# A nanobody against a Patescibacteria PAS domain

The target is a PAS domain-containing protein from the Patescibacteria group.

Target sequence: MAEDTHHEHLIKELTQLLEPVLTGSPQAVYLYLDDTHKACNQKFADLIGYTSPEEWVANENPIDDVDEEDQERTVKAYMNASTNLKASEEKINLVKKDGEKISVEVIFVPLSYRNEIFVLHFIERR

Starting nanobody, numbered sequentially rather than by an antibody scheme: QVQLQESGGGLVQPGGSLRLSCAASGTTIENGHLGWYRQAPGKERELVASIFAHDLTYYAESVEGRFTISRDNVKNTLYLQMNSLKPEDTAMYYCRDHSRGSWGQGTQVTVSS

In silico complex, binder last:
Amino acid sequence: MAEDTHHEHLIKELTQLLEPVLTGSPQAVYLYLDDTHKACNQKFADLIGYTSPEEWVANENPIDDVDEEDQERTVKAYMNASTNLKASEEKINLVKKDGEKISVEVIFVPLSYRNEIFVLHFIERR
Amino acid sequence: QVQLQESGGGLVQPGGSLRLSCAASGTTIENGHLGWYRQAPGKERELVASIFAHDLTYYAESVEGRFTISRDNVKNTLYLQMNSLKPEDTAMYYCRDHSRGSWGQGTQVTVSS
């Protein structure tokens, strides 16, 4: 209960601090703490066929945005980033809201903020 | 209100096995991101294992091959099967619901000859 409110404050604060990256990046970008505390720029929402960042954030199962064949590899990259603070790059397929598969390169970048580890994702269509 | 209650800890000899349980209420664990963490005296809490949607799993290097995370959606319970236990596995073990950031109270595992 209190931890959920804490995570809500953290994602809001970090999103504000990272606004120059989210709005200024030529790439699709999303920031992830957990399935219910995340953020993205409009370029990411557009990339996967959502109307807005808010619509994507409301989806509490974001792993389903990754092609089933690539889900295990994606989870391992995220966990290695979030637990071992290791940045990495993966070439995976995403699944848009309408079911279309797209090939992307994702860079996983861990960052520490107020004793929590967030993973920033930079995504470029291939 | 999410509540997580761990059980199954205890004293065991090196090489032994234990199965930890984490009963959840106020949330469903089906397809959720959940994990087991541990904290030894004087050390920071560290990840042991996680389970994600579609039962995708991740294990810390120190336990891979010895521990198995699983869940029972009917009982709404997360498990950690711990085999080939070592003294370095001695710790308080915690269940966490990552989607909500909730923690259980913990169960003690002590591996001692």
């Amino acid at each position: 209960m209190a931890e959920d409110t804490h995570h809500e404050h953290l994602i809001k604060e970090l999103t504000q601090l990272l606004e120059p990256v989210l709005t200024g990046s030529p790439q699709a970008v999303y920031l992830y703490l957990d399935d219910t505390h995340k953020a993205c720029n409009q370029k990411f929402a557009d990339l996967i066929g959502y109307t807005s960042p808010e619509e994507w954030v409301a989806n509490e199962n974001p792993i389903d945005d990754v092609d089933e064949e690539d889900q295990e590899r994606t989870v391992k990259a995220y966990m290695n980033a979030s637990t071992n603070l290791k940045a990495s790059e993966e070439k995976i397929n995403l699944v848009k809201k309408d079911g279309e598969k797209i090939s992307v390169e994702v860079i996983f970048v861990p960052l520490s903020y107020r004793n929590e580890i967030f993973v920033l994702h930079f995504i470029e269509r291939r | 209100q999410v509540q997580l209650q761990e059980s199954g800890g205890g004293l065991v000899q090196p090489g032994g096995s234990l199965r930890l349980s984490c009963a959840a209420s106020g949330t469903t664990i089906e397809n959720g991101h959940l994990g087991w963490y541990r904290q030894a005296p004087g050390k920071e809490r560290e990840l042991v294992a996680s389970i994600f949607a579609h039962d995708l799993t991740y294990y810390a290097e120190s336990v891979e091959g010895r521990f198995t995370i699983s869940r029972d959606n009917v009982k709404n319970t997360l498990y950690l099967q711990m085999n080939s236990l070592k003294p370095e596995d001695t710790a308080m073990y915690y269940c966490r619901d990552h989607s909500r950031g909730s923690w259980g109270q913990g169960t003690q595992v002590t591996v001692s000859s």

Every structure and binding outcome described here is computed, not measured.

## CDR2 and CDR3

In round 1, F52W+L56A scores far below the starting design, which remains the reference. In CDR2, Phe52 rests against the target's helical Val75 and Met79, and Leu56 against its Gln71 and Glu72. The variant cannot be placed reliably, so added bulk at one position and lost bulk at the other are both suspects.

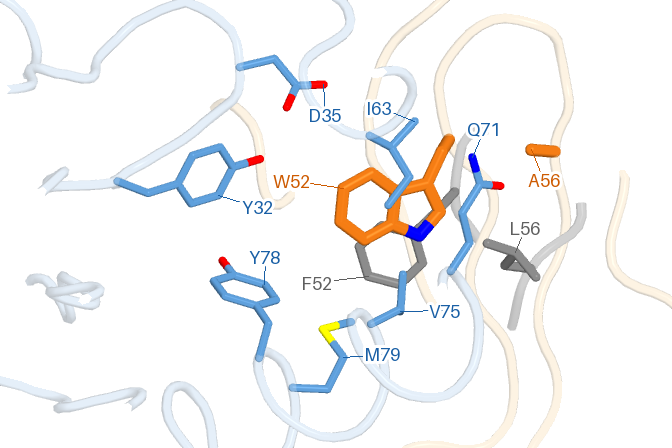
F52W+L56A near target Val75, Tyr78 and Met79, with old side chains gray, new ones orange and target residues blue. In every panel, a dashed line is a polar contact in that particular model; some don't hold up in repeat predictions, and the text doesn't count them.

Round 2, L56T+G101Y, scores below the reference. The shorter Thr56 trades target Gln71 and Glu72 for Val75. In CDR3, Gly101 only grazes target Glu3 and His7, whereas Tyr101 lies against them, His6 and Glu116. That added contact makes shortening Leu56 the likelier cost.

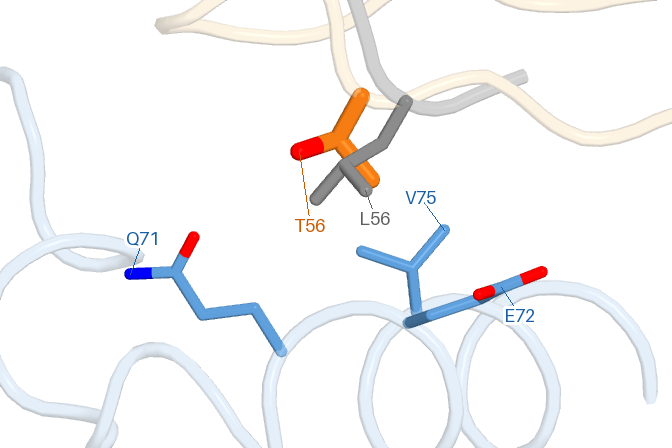
L56T beside target Gln71, Glu72 and Val75.

Y58D+R100E+G101P, in round 3, scores far below the reference and yields no dependable complex. It removes the CDR2 ring lying on target Lys76 and Met79, reverses the charge paired with target Glu60, and stiffens CDR3. Any of these could be responsible.

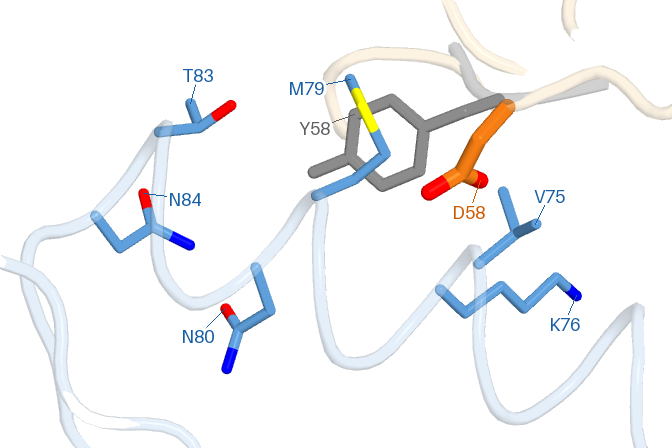
Y58D near target Lys76, Met79 and Asn80.

Round 4 makes G101R alone, which scores above the reference and replaces it. Where glycine offered almost nothing, arginine lies along target Glu3, His7 and Leu33, hydrogen-bonds to His7, and forms salt bridges with Asp34 and Glu116. A long, positive side chain appears well suited to this acidic pocket.

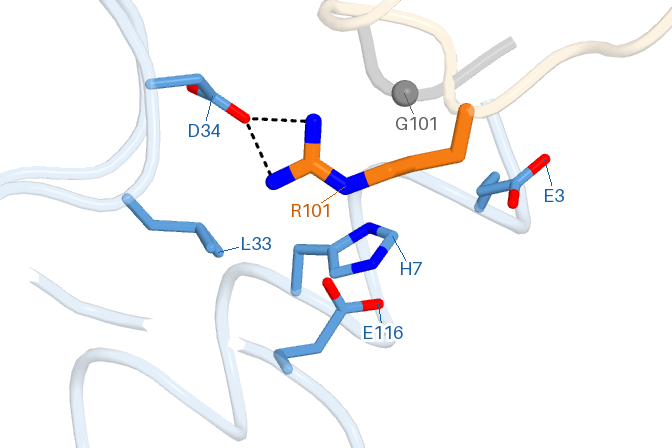
G101R with target Glu3, His7, Leu33, Asp34 and Glu116.

With S50Y+R101K, round 5 scores far below the reference. Tyr50 in CDR2 presses on target Met79, which serine only brushed, while Leu56 loses target Glu72. Lys101 keeps only the Glu116 salt bridge. Crowding at 50 and a thinner network at 101 are both plausible causes.

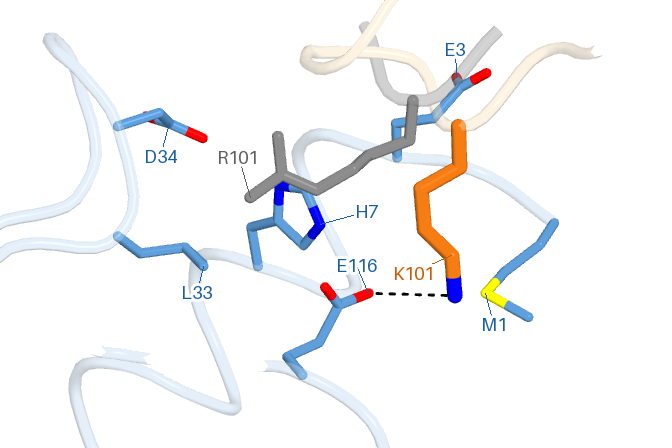
R101K among target Glu3, His7, Asp34 and Glu116.

Round 6, A53R+R101K, scores above the reference and is carried forward. In CDR2, Ala53 scarcely reached target Ile63; Arg53 stretches across Asn61, Ile63 and Asp64, pairing with the aspartate's charge. Lys101 contacts target Glu3 and His7 and now bridges to Asp34. The binder also gains a Tyr58 hydrogen bond to target Asn84 and an Arg96 salt bridge to target Glu3. Lysine is evidently tolerable here, which casts suspicion on the earlier Tyr50.

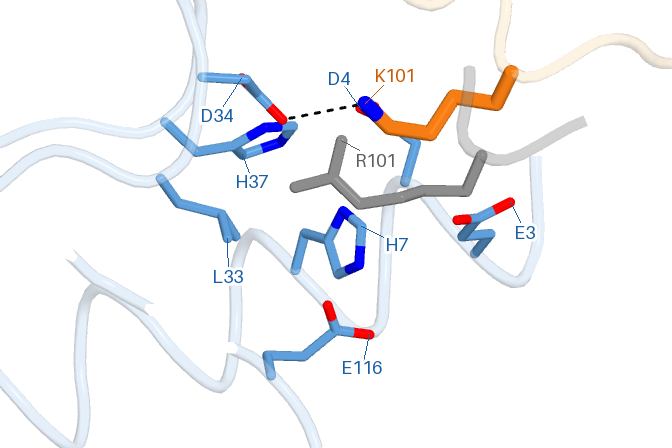
R101K near target Glu3, His7 and Asp34.

## The target surface from Asn61 to Asn84

F52Y+R53L+L56M scores far below the reference in round 7. Leucine cannot keep Arg53's salt bridge to target Asp64, tyrosine brings a hydroxyl to the nonpolar Val75 and Met79 patch, and methionine replaces the branched Leu56. With the binding geometry uncertain, these effects cannot be separated.

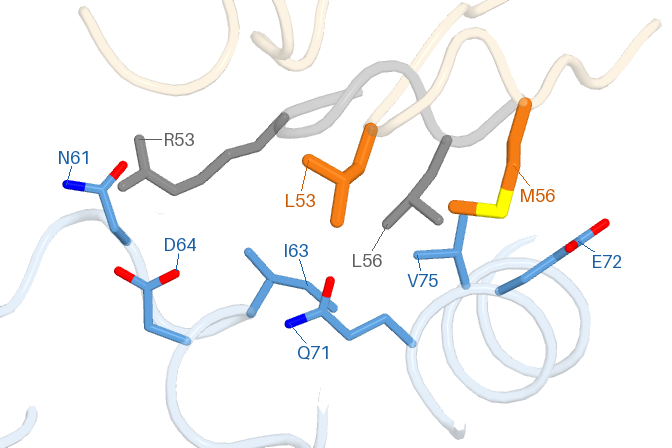
L56M and R53L near target Ile63, Asp64, Gln71 and Val75.

Round 8 tries F52V+R53Y+Y58R and also scores far below the reference, without a credible placement. It shrinks the cover over target Val75 and Met79, removes the charge facing Asp64, and gives up Tyr58's hydrogen bonds to target Asn80 and Asn84.

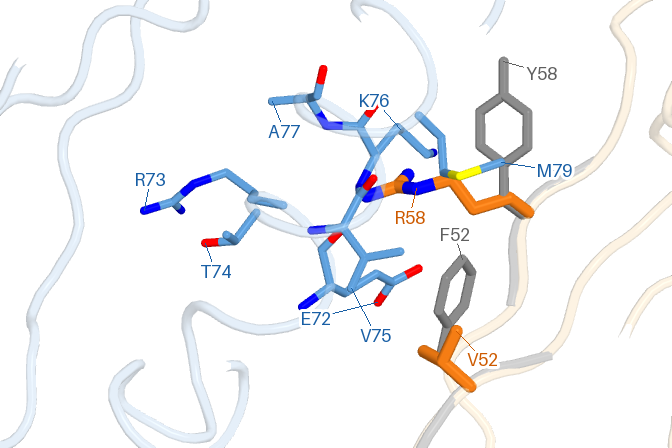
Y58R and F52V, laid onto the earlier design's pose, near target Val75, Lys76 and Met79.

Y58R by itself, in round 9, scores far below the reference. Again no reliable complex emerges, so this substitution could account for the previous result unaided. Tyrosine offers target Lys76 and Met79 a flat surface and the nearby asparagines a hydroxyl. Arginine probably fits less well, and it puts positive charge near Lys76.

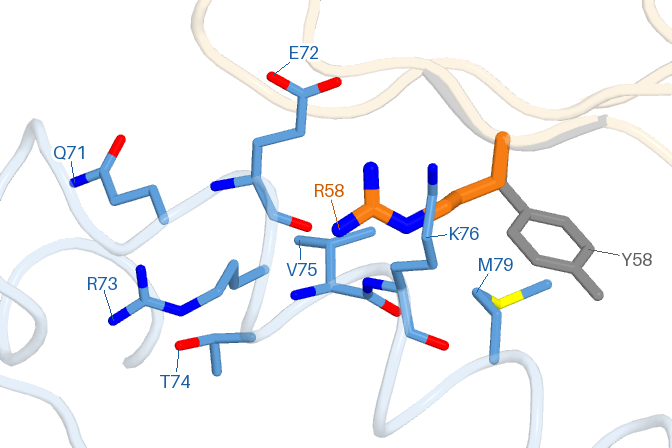
Y58R, laid onto the earlier design's pose, beside target Lys76 and Met79.

In round 10, S50T+F52W scores above the reference and takes its place. Thr50, like serine, only skims target Met79. Trp52 keeps target Val75 and Met79 and extends to Tyr78, so fuller coverage of this hydrophobic patch is the likely benefit, though it is not isolated. This points to L56A as the trouble in round 1, albeit in a different background.

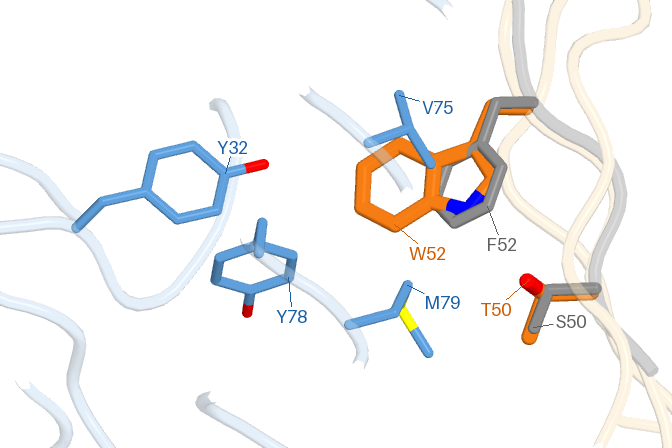
F52W and S50T by target Val75, Tyr78 and Met79.

## CDR3 and the acidic pocket

R96A, the sole substitution in round 11, scores below the reference. Alanine has no lasting contact where this CDR3 arginine paired with target Glu3, and Lys101 also loses its bridge to target Asp34. Arg96 may help position the loop as well as supply charge.

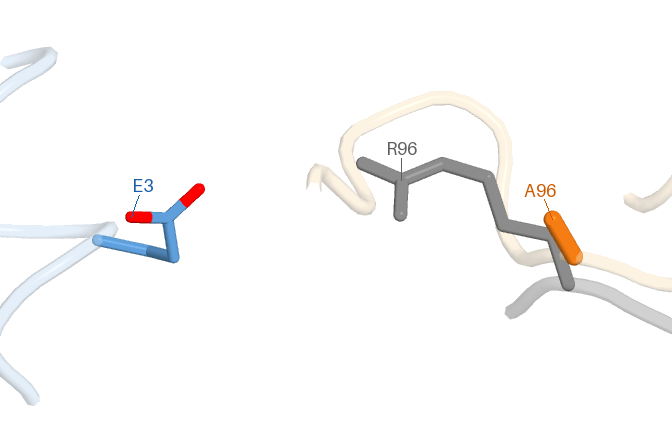
R96A near target Glu3.

Round 12 combines H33N+H98R+K101Y, scores above the reference and becomes the new one. Position 33, in CDR1, makes no sustained contact before or after. Arg98 reaches target Met79, whereas His98 had no stable partner. Tyr101 retains target Glu3 and His7 and replaces lysine's Asp34 salt bridge with a hydrogen bond. Credit cannot be divided, but position 101 evidently need not be charged.

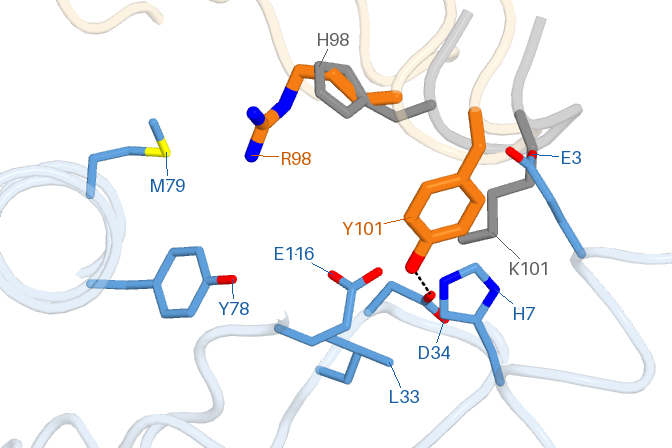
K101Y and H98R with target Glu3, His7, Asp34 and Met79.

R53S+Y101G scores far below the reference in round 13. Ser53 hardly reaches target Asn61, Ile63 and Asp64, and Gly101 gives up the Asp34 hydrogen bond and most contact with Glu3 and His7. Leu47 and Thr50 gain contact with target Met79, apparently too little to compensate.

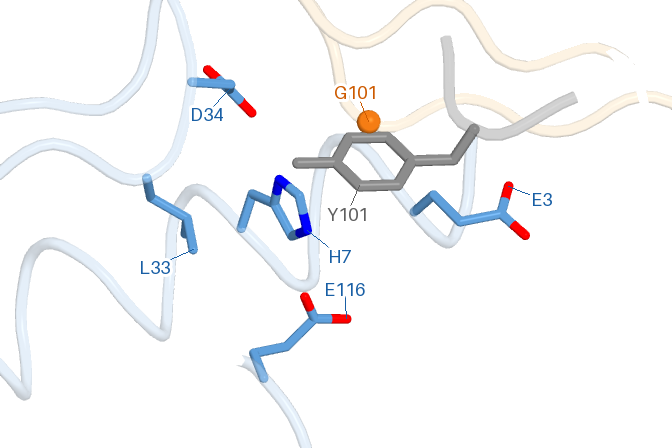
Y101G near target Glu3, His7 and Asp34.

## Around Met79, Asp64 and Asp34

Round 14, T50M+Y58E, scores far below the reference. Met50 reaches target Tyr78 and Met79, while Glu58 loses the Asn80 hydrogen bond and sits close to the like-charged target Glu72. The nanobody shifts: Trp52 and Arg98 leave Met79, and Tyr101 loses its bond to Asp34. Both crowding and repulsion could drive this.

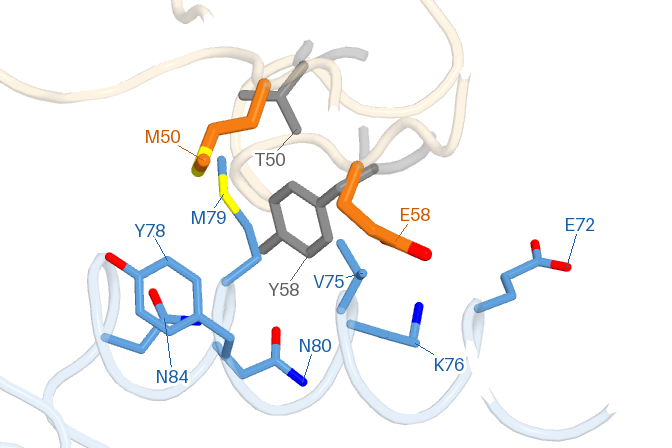
Y58E and T50M near target Glu72, Lys76, Tyr78 and Met79.

On its own, W52P scores far below the reference in round 15, leaving the complex poorly defined. Proline cannot span target Val75, Tyr78 and Met79 as tryptophan does, and it may also distort the CDR2 backbone.

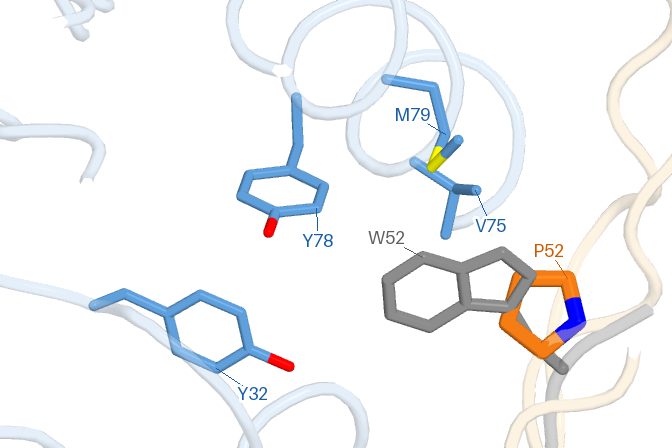
W52P, laid onto the earlier design's pose, by target Val75, Tyr78 and Met79.

For round 16, H54Y+R98K+R100E scores below the reference. Tyr54 keeps histidine's hydrogen bond to target Asp64 and adds contact with Ile63 and Gln71, but neighbouring Arg53 loses its Asp64 salt bridge. Lys98 leaves target Met79 to hydrogen-bond with Tyr78 and the Leu33 backbone. Glu100 has no steady partner, where arginine just grazed target Glu3. The new contacts seem not to repay those displaced.

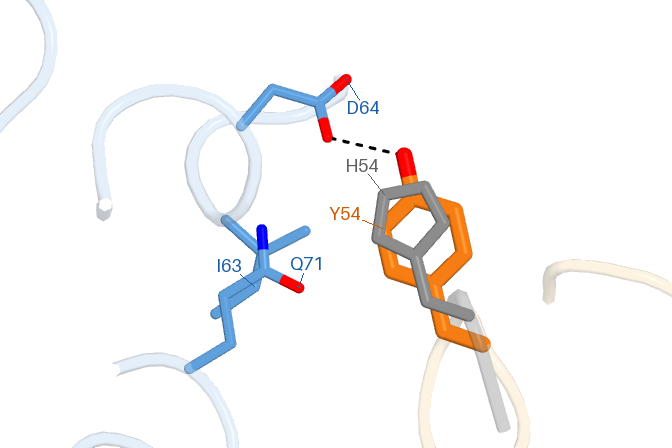
H54Y beside target Ile63, Asp64 and Gln71.

T50R+Y101F, in round 17, scores far below the reference. Phe101 retains target Glu3 and His7 but lacks the hydroxyl for Asp34. Arg50 leans on target Met79, while Tyr58 loses contact with target Lys76 and Asn80, and framework Leu47 with target Thr83. Either the missing hydrogen bond or bulk at 50 could explain the drop.

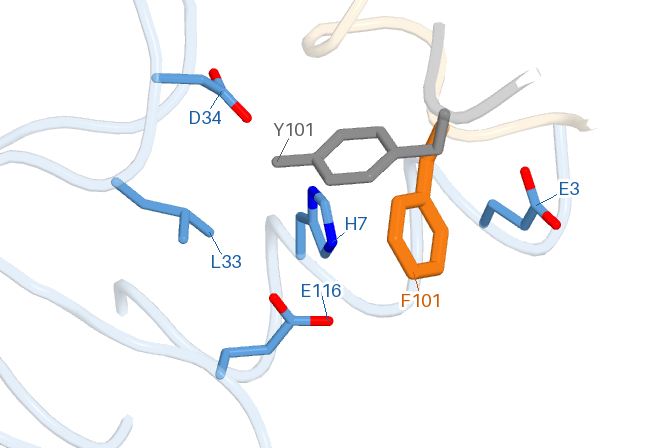
Y101F near target Glu3, His7 and Asp34.

## What this target wants

The best design is that of round 12, which scores far above the start and has a confidently predicted interface. It carries H33N+S50T+F52W+A53R+H98R+G101Y.

Final sequence: QVQLQESGGGLVQPGGSLRLSCAASGTTIENGNLGWYRQAPGKERELVATIWRHDLTYYAESVEGRFTISRDNVKNTLYLQMNSLKPEDTAMYYCRDRSRYSWGQGTQVTVSS

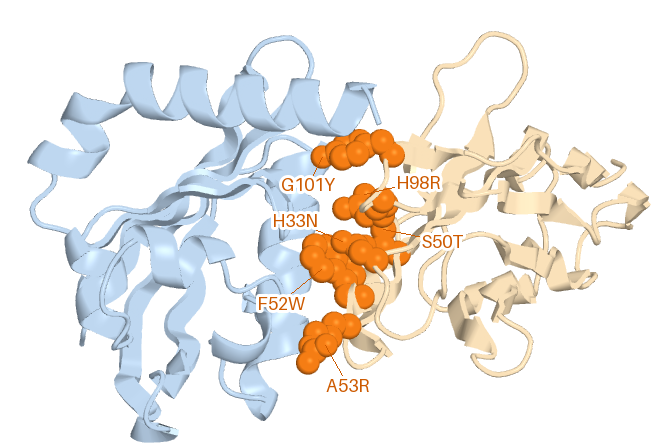
The final complex, with the target pale blue, the binder pale orange and side chains that differ from the start as orange spheres.

The predictions favor broad coverage of the target's Gln71 to Asn84 helix: a large aromatic at binder position 52 over Val75, Tyr78 and Met79, leucine at 56, and tyrosine at 58 against Lys76, Met79 and Asn80. Binder Leu47 and Arg98 complete the cover at target Thr83 and Met79.

At the acidic sites, they favor binder Arg53 and His54 facing target Asp64, and a side chain at 101 that lies along target Glu3 and His7 while bonding to Asp34, as tyrosine, arginine and lysine can. Binder Arg96 looks worth keeping, although its salt bridge is not among the final contacts.

The clearest things to avoid are proline at 52 and arginine at 58. Acids at 58, shorter residues at 56, loss of the charge at 53 and bulk at 50 are also disfavored, though each was tested only alongside other substitutions.